# Side-chain swaps in a minibinder against a SnoaL-like domain-containing protein

The target was a SnoaL-like domain-containing protein, with the sequence: MTTDSPAQTVQRLFPLLAEGNSAEAAALFADSVSFSIPHPPGIPWVPEVHSAEDMRTFFELLQTHVQAKEFDLRQVIAEGDDVVLIGRMVSQVKKTGRDIDTAFALHATVQDGLITRYHLYEDSYAVAQAYFGD

The starting design was a 92-residue minibinder: SMSPAETERAIRALLREALVVAKETNKTIREKGSKDDPDARALQAKLRRKLEELYELAAGDPKIQAVTERMIKILEEKGNMIAIIIWITYLM

This is the structural model for those sequences.
Amino acid sequence: MTTDSPAQTVQRLFPLLAEGNSAEAAALFADSVSFSIPHPPGIPWVPEVHSAEDMRTFFELLQTHVQAKEFDLRQVIAEGDDVVLIGRMVSQVKKTGRDIDTAFALHATVQDGLITRYHLYEDSYAVAQAYFGD
Amino acid sequence: SMSPAETERAIRALLREALVVAKETNKTIREKGSKDDPDARALQAKLRRKLEELYELAAGDPKIQAVTERMIKILEEKGNMIAIIIWITYLM
């Protein structure tokens, strides 16, 4: 069998994003997507997302506004269709030159080989300081 | 001469080694301010050799070979070390 596991599917997302390949990254998503990223008001790279097309917009906004500097995947937990990636990442905000250094957890769900949930948990205070801080 | 299990262990060891070199390369490029610095170039060459070795070792695994080839291309074109680090992590 050549079908990727849910964990393999979700893990493919991050290197595609690092390449700036938003189209290939969005192709991993189902037509309907449950999306959540708690964030400070006024952050310009977290749009309303309901679909794979909206995920592409989100990934393009990420490319526009931030630059990945470090990535350390520490744990992958999988149960049935659900995957949780736990790690640390550092991203530079292009407008300010300041870094978002945060632990993260990504809760994804994969159904029929496509991602139907993208719920990112990160340090929103770090985001606010990097983007709005002086 | 190598069994499938020995090949798999060798692939895993090489991935760990490549990850260390890729992270060191990323750090050196950031500290020196240029991928063209002699120390950064030496590390990129070391990484290239490990990826070529990985490609050959993974002859029986088209998925690993395809990703490895993709990483070699990334290294040659722009040296996007974050993408390479994350692709190595994906294979592990």
């Amino acid at each position: 069998m050549t079908t990727d596991s849910p964990a393999q599917t979700v893990q493919r997302l991050f290197p595609l994003l690092a390449e700036g390949n938003s189209a290939e990254a969005a192709a991993l998503f189902a037509d309907s997507v449950s999306f959540s990223i708690p964030h400070p008001p006024g952050i310009p790279w977290v749009p309303e997302v309901h679909s794979a097309e909206d995920m592409r917009t989100f990934f393009e906004l990420l490319q526009t506004h931030v630059q990945a500097k470090e990535f350390d995947l520490r744990q992958v937990i999988a149960e049935g269709d659900d995957v949780v990636l736990i790690g640390r990442m550092v991203s530079q905000v292009k407008k300010t030159g300041r870094d978002i250094d945060t632990a993260f957890a990504l809760h994804a769900t994969v159904q029929d080989g496509l991602i139907t949930r993208y719920h990112l948990y990160e340090d929103s205070y770090a985001v606010a300081q990097a983007y709005f801080g002086d | 001469s190598m069994s499938p299990a020995e090949t798999e262990r060798a692939i895993r060891a090489l991935l760990r080694e490549a990850l260390v070199v890729a992270k060191e390369t990323n750090k050196t490029i950031r500290e020196k301010g240029s991928k063209d610095d002699p120390d950064a170039r030496a590390l990129q060459a070391k990484l290239r050799r490990k990826l070529e070795e990985l490609y050959e070792l993974a002859a029986g695994d088209p998925k690993i070979q395809a990703v490895t080839e993709r990483m070699i291309k990334i290294l040659e074109e722009k040296g996007n070390m974050i993408a390479i680090i994350i692709w190595i992590t994906y294979l592990m």

The site on the target comprised a helical face (Q8, Q11, R12, F14, P15, L16, A18, E19 and E24), a strand running from Q67 to L73, and the loop residues M1, D4 and N21. The binder met it through helices 1, 3 and 4 and the loop preceding helix 4. Every structure and binding outcome described here was computed, and none came from experiment. Each variant carried one swap in the binder and was compared with the parent sequence, meaning the best design up to that point.

## 1. I82→L

I82, in binder helix 4, rested against A68 and K69 of the target strand. Set against the parent sequence, the I82→L variant was predicted to be the superior binder. Leucine kept these contacts and also reached target E70. It branches farther from the backbone than isoleucine and is more at home in a helix, which may have helped it lie along the strand. This variant became the parent sequence.

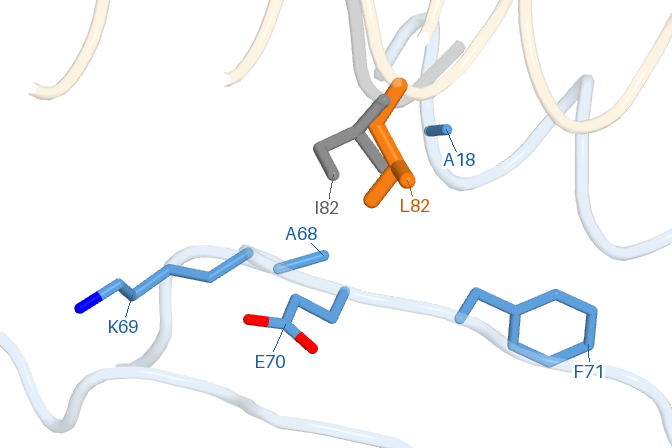
The I82→L swap, with the old side chain in gray, the new one in orange, and target A18 and A68 to F71 in blue. Dashes in these pictures mark polar contacts in a single prediction; the description keeps to bonds found in a majority of the models.

## 2. N80→T

The binder's loop residue N80 formed a hydrogen bond with the backbone of target A18. What N80→T did to predicted binding was essentially nothing. Threonine only grazed A18, and binder Y90 lost touch with target Q8. The hydrogen bond appeared dispensable, perhaps because water could replace it. The swap was not kept.

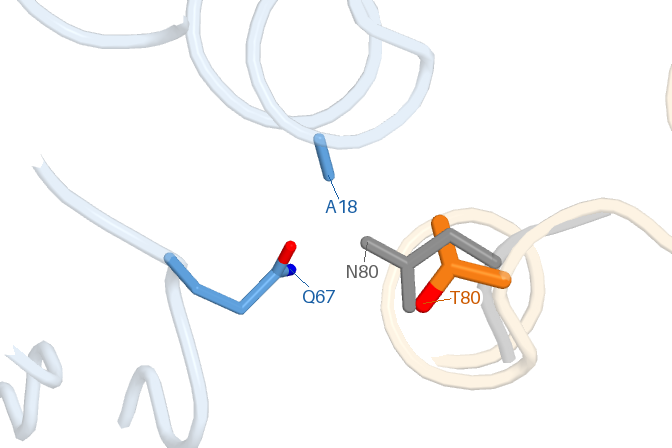
The N80→T swap beside target A18 and Q67.

## 3. A83→I

A83, in helix 4, set its methyl group against target A18 and E19. With A83→I, the binder was expected to bind far less tightly. Isoleucine touched the same residues, but binder N80 lost its hydrogen bond to A18 and binder I74 left E19, losses that new packing by W87 and T89 evidently did not offset. The bulkier side chain probably wedged the helices apart, and alanine stayed.

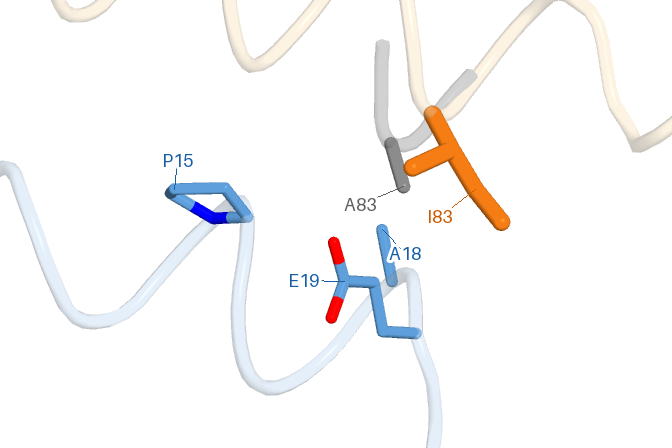
The A83→I swap with target P15, A18 and E19.

## 4. Y90→R

Y90, near the end of helix 4, lay against target Q8, Q11 and R12. The Y90→R variant's modelled grip was much looser than before. Arginine gained a salt bridge to target D4 and a hydrogen bond to the Q8 backbone, but no longer packed on Q8 or Q11 and brought its positive charge close to R12. Lost ring packing and repulsion plausibly outweighed the polar gains, and the swap was discarded.

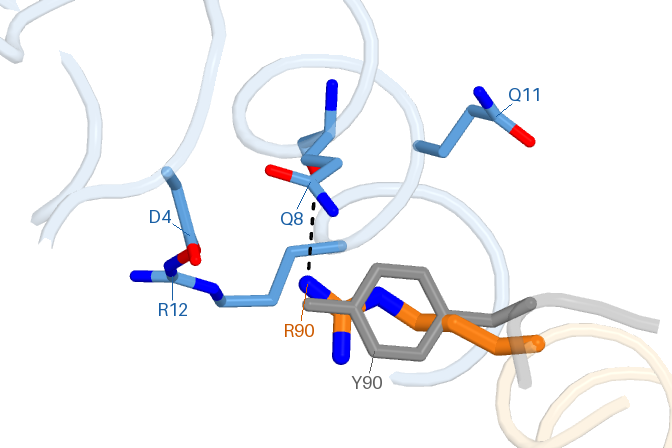
The Y90→R swap among target D4, Q8, Q11 and R12.

## 5. L82→E

The binder's L82 covered target A68, K69 and E70. When binding was computed for L82→E, the variant bound less strongly than the parent sequence. Glutamate made no lasting contact with the target, even with K69 nearby. A carboxylate is costly to remove from water and was probably a poor substitute for a hydrophobic surface here, so leucine remained.

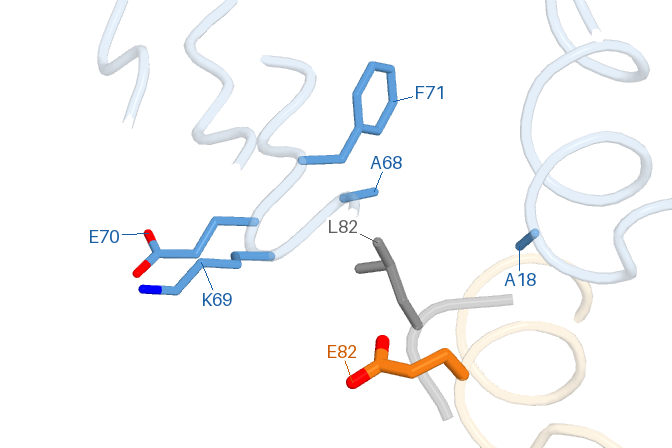
The L82→E swap against target A18 and A68 to F71.

## 6. R30→Y

R30, in binder helix 1, formed a salt bridge with target E70. Compared with the parent sequence, the R30→Y variant was indistinguishable in predicted binding. Tyrosine gave up the bridge and leaned on target K69 instead. Either the two interactions were of similar worth or neither mattered much. Arginine was retained.

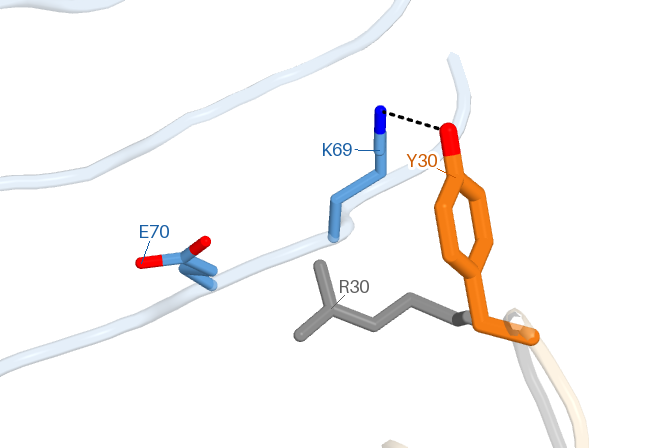
The R30→Y swap beside target K69 and E70.

## 7. W87→Y

W87, in helix 4, lay over target P15 and L16 and donated a hydrogen bond to E19. The effect of W87→Y was to reduce predicted binding sharply. Tyrosine still touched P15 and hydrogen-bonded to E19, but missed L16. Binder R70 lost its salt bridge to target E24, and binder I74 and A83 left E19, while helix 1 gained contacts with the target strand. The smaller ring apparently let the binder shift, and the swap was dropped.

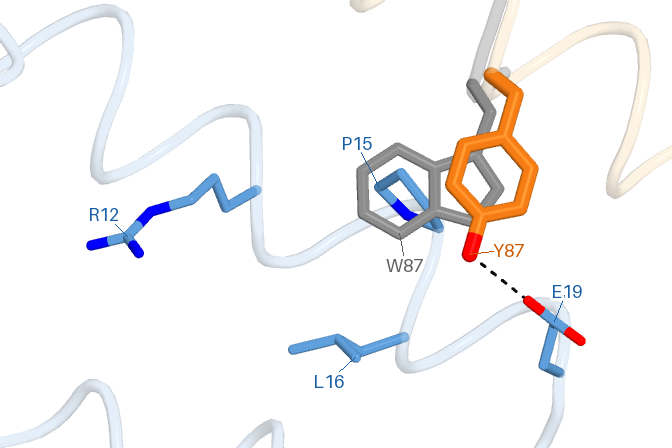
The W87→Y swap with target R12, P15, L16 and E19.

## 8. I86→R

I86, in the middle of helix 4, sat against target F14, P15 and F71. With I86→R, the binder was predicted to bind less tightly. Arginine kept that packing, reached A18 and hydrogen-bonded to the F14 backbone; binder Y90 gained target D4, while binder A83 left E19. The added contacts did not account for the decline, which may have reflected a long, charged side chain crowded into a nonpolar patch. The parent sequence was unchanged.

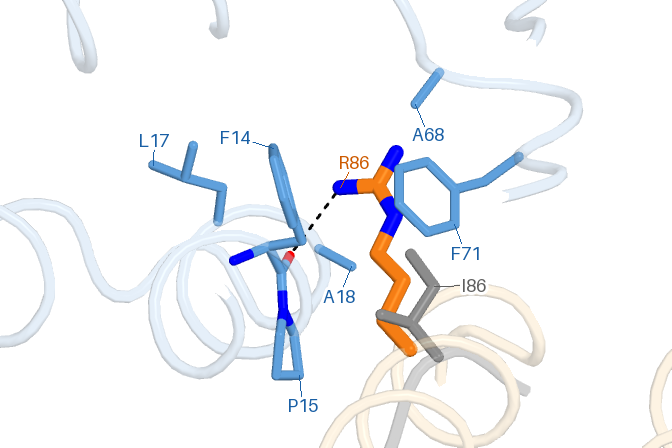
The I86→R swap among target F14, P15, L17, A18, A68 and F71.

## 9. N80→D

This swap replaced the amide of binder N80, hydrogen-bonded to the target A18 backbone, with a carboxylate. The N80→D variant's computed grip was no tighter or looser than before. Aspartate, which cannot donate a hydrogen bond when charged, bonded to target Q67 instead. The exchange of partners seemed to be an even one, and it was not carried forward.

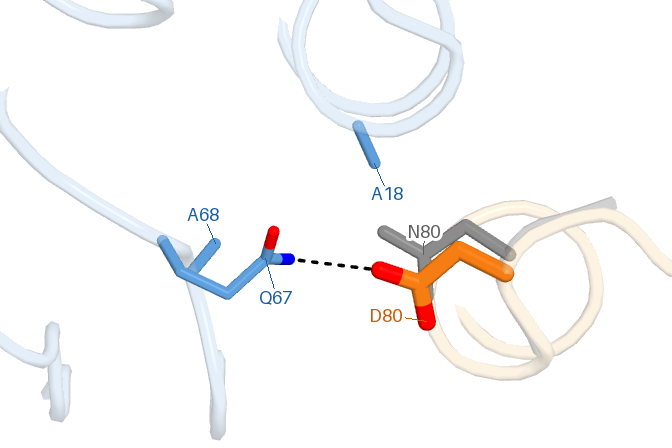
The N80→D swap near target A18, Q67 and A68.

## 10. L82→A

L82→A trimmed the binder side chain that spanned target A68, K69 and E70 to a methyl group. In the prediction, the variant bound less strongly than the parent sequence. Alanine had no persistent target contact, and binder Y90 slipped off target Q8. Together with the glutamate variant, this suggested that position 82 needed both nonpolar character and reach. Leucine was kept.

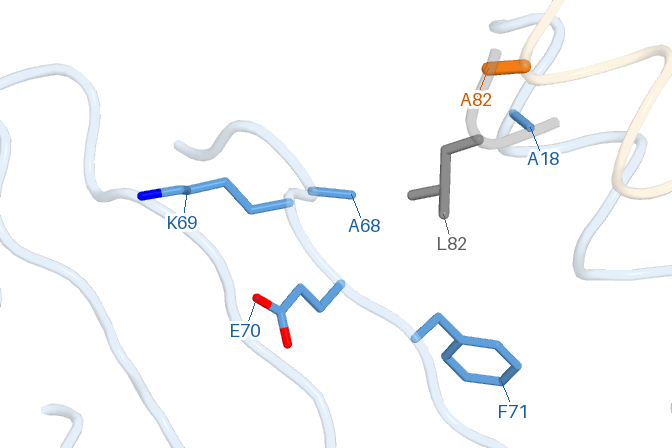
The L82→A swap against target A18 and A68 to F71.

## 11. N80→V

N80→V removed all polar groups from the binder side chain that bonded to the target A18 backbone. Set against the parent sequence, the variant showed comparable modelled binding. Valine merely brushed A18. With polar, acidic and nonpolar replacements faring alike, this loop position appeared to contribute little. Asparagine stayed in place.

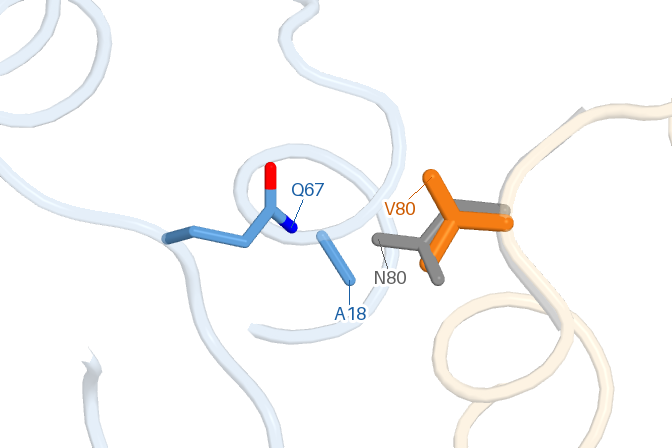
The N80→V swap beside target A18 and Q67.

## 12. N26→E

N26, in binder helix 1, had bonded to the target K69 backbone in the starting design but was only in glancing contact with K69 in the parent sequence. The N26→E swap did essentially nothing to expected binding. Glutamate found no stable partner, and binder Y90 lost target Q8. Position 26 probably had little to lose, and the swap was not adopted.

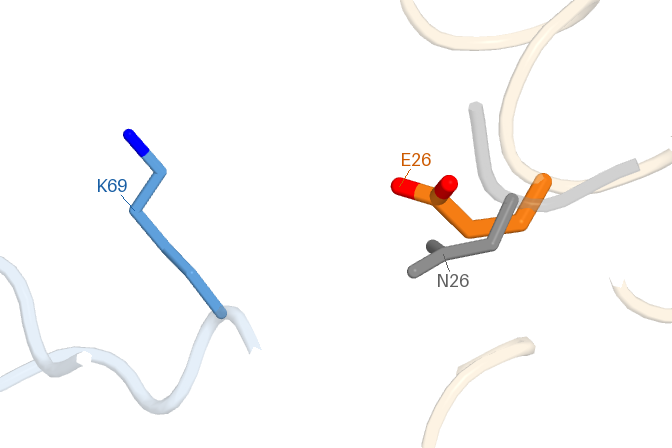
The N26→E swap near target K69.

## 13. W87→F

W87→F put a plain phenyl ring in place of the binder's indole, which covered target P15 and L16 and bonded to E19. With this swap, the binder was expected to bind much less tightly. Phenylalanine packed on P15 and E19 without reaching L16 or forming the hydrogen bond, and the binder rearranged much as it had with tyrosine. Since tyrosine had kept that bond and also fared badly, the indole's size and shape seemed essential. Tryptophan was retained.

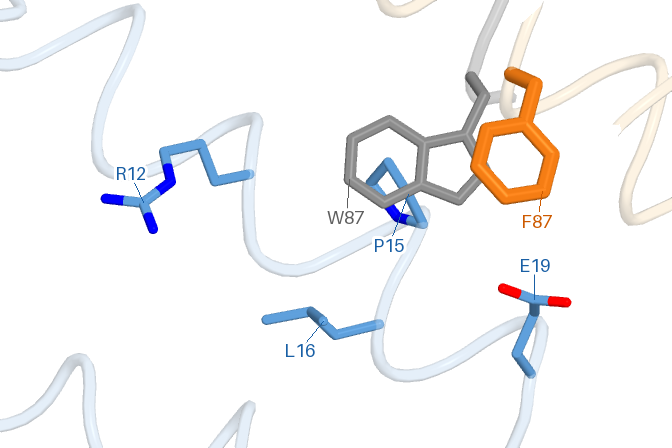
The W87→F swap with target R12, P15, L16 and E19.

## 14. R70→K

R70, in binder helix 3, packed against target E19 and formed salt bridges with both E19 and E24. The R70→K variant's predicted grip was looser than before. Lysine preserved the charge but held only the bridge to E19. Arginine's longer reach and broad guanidinium group were probably needed to engage both carboxylates, and arginine remained.

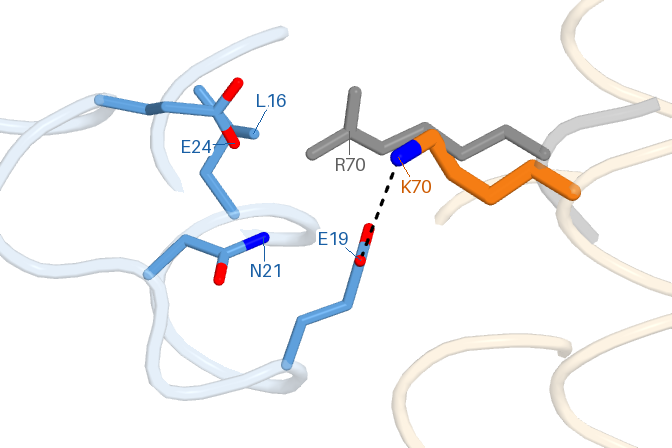
The R70→K swap with target L16, E19, N21 and E24.

## 15. I86→G

I86→G removed the binder side chain that lay against target F14, P15 and F71. When its binding was modelled, the variant bound more strongly than the parent sequence. Glycine hardly met F14 and P15, but in helix 1, binder K23 gained a salt bridge to target D72, while N26 bonded to the K69 backbone and R30 packed on K69.

Removing bulk may have let the binder settle closer, despite glycine's usual cost to helix stability. That explanation remained tentative, since similar helix 1 contacts had appeared in the unfavorable W87 variants. This variant became the parent sequence.

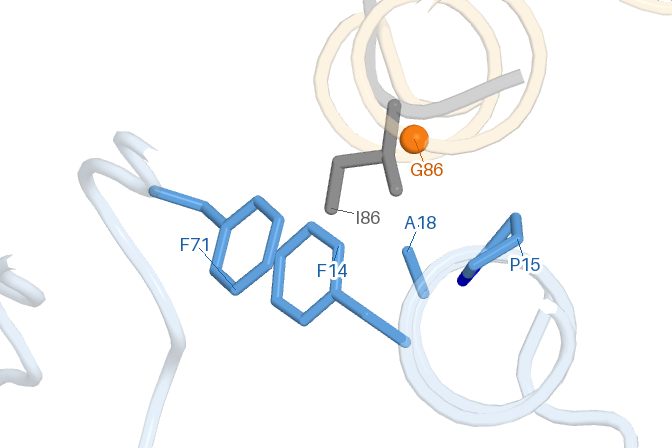
The I86→G swap against target F14, P15, A18 and F71.

## 16. R70→V

In the new parent sequence, binder R70 still bridged target E19 and E24, although it lay near the like-charged R12. Against this background, the R70→V variant was predicted to be inferior in binding. Valine held no contact with the target, and binder L82, A83 and W87 lost their packing on F14, A18 and L16, respectively. The salt bridges seemed to help seat helix 4, outweighing any repulsion from R12. The swap was discarded.

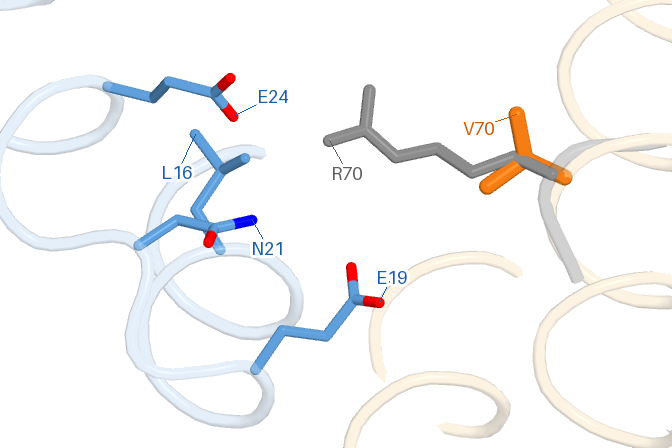
The R70→V swap with target L16, E19, N21 and E24.

## 17. W87→K

W87→K exchanged the binder ring that covered target P15 and L16 and bonded to E19 for a flexible, positive side chain. Its effect was to reduce computed binding greatly. Lysine touched only P15 and formed no salt bridge with E19. Binder R70 lost its bridges to E19 and E24, and binder I74 again left E19. As with the smaller rings, removing the indole appeared to unsettle its neighbors, and tryptophan was kept.

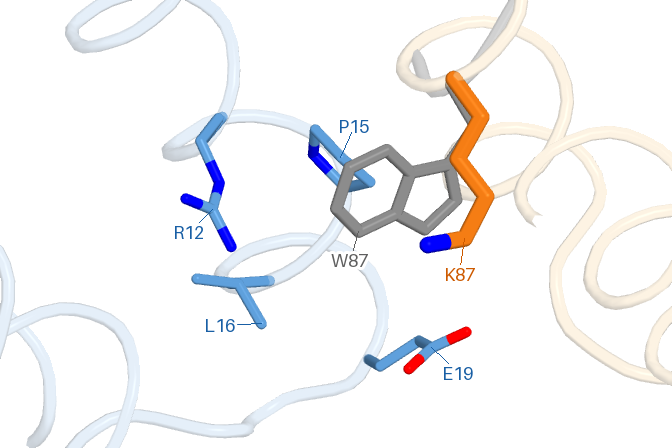
The W87→K swap with target R12, P15, L16 and E19.

## The final design

The best design overall was variant 15, which carried I82→L and I86→G: SMSPAETERAIRALLREALVVAKETNKTIREKGSKDDPDARALQAKLRRKLEELYELAAGDPKIQAVTERMIKILEEKGNMLAIIGWITYLM

It was predicted to bind far better than the starting design, and its interface was modelled with confidence.

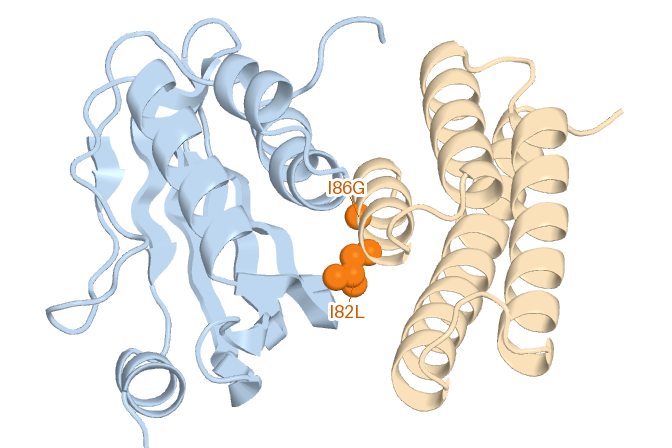
The final complex, with the target in pale blue, the binder in pale orange and the changed positions as orange spheres.

## What the target wanted from a binder

The predictions favored an interface carried by binder helix 4, with tryptophan at 87 over target P15, L16 and E19, and tyrosine at 90 along Q8, Q11 and R12. Position 82 was best served by leucine, nonpolar and long enough to cover A68 to E70. Small residues were preferred at 83 and 86, with alanine facing A18 and glycine facing F14 and P15. From helix 3, arginine at 70 was favored for bridging E19 and E24. Binder positions 26, 30 and 80 tolerated the swaps tried, without predicted gain.

The changes to avoid, on these predictions, were smaller rings or lysine at 87, bulk at 83, and arginine at 90 beside target R12, followed by arginine at 86, an acidic or short residue at 82, and shorter side chains at 70. Throughout, side chains that fitted the available space were favored over those that merely added contacts.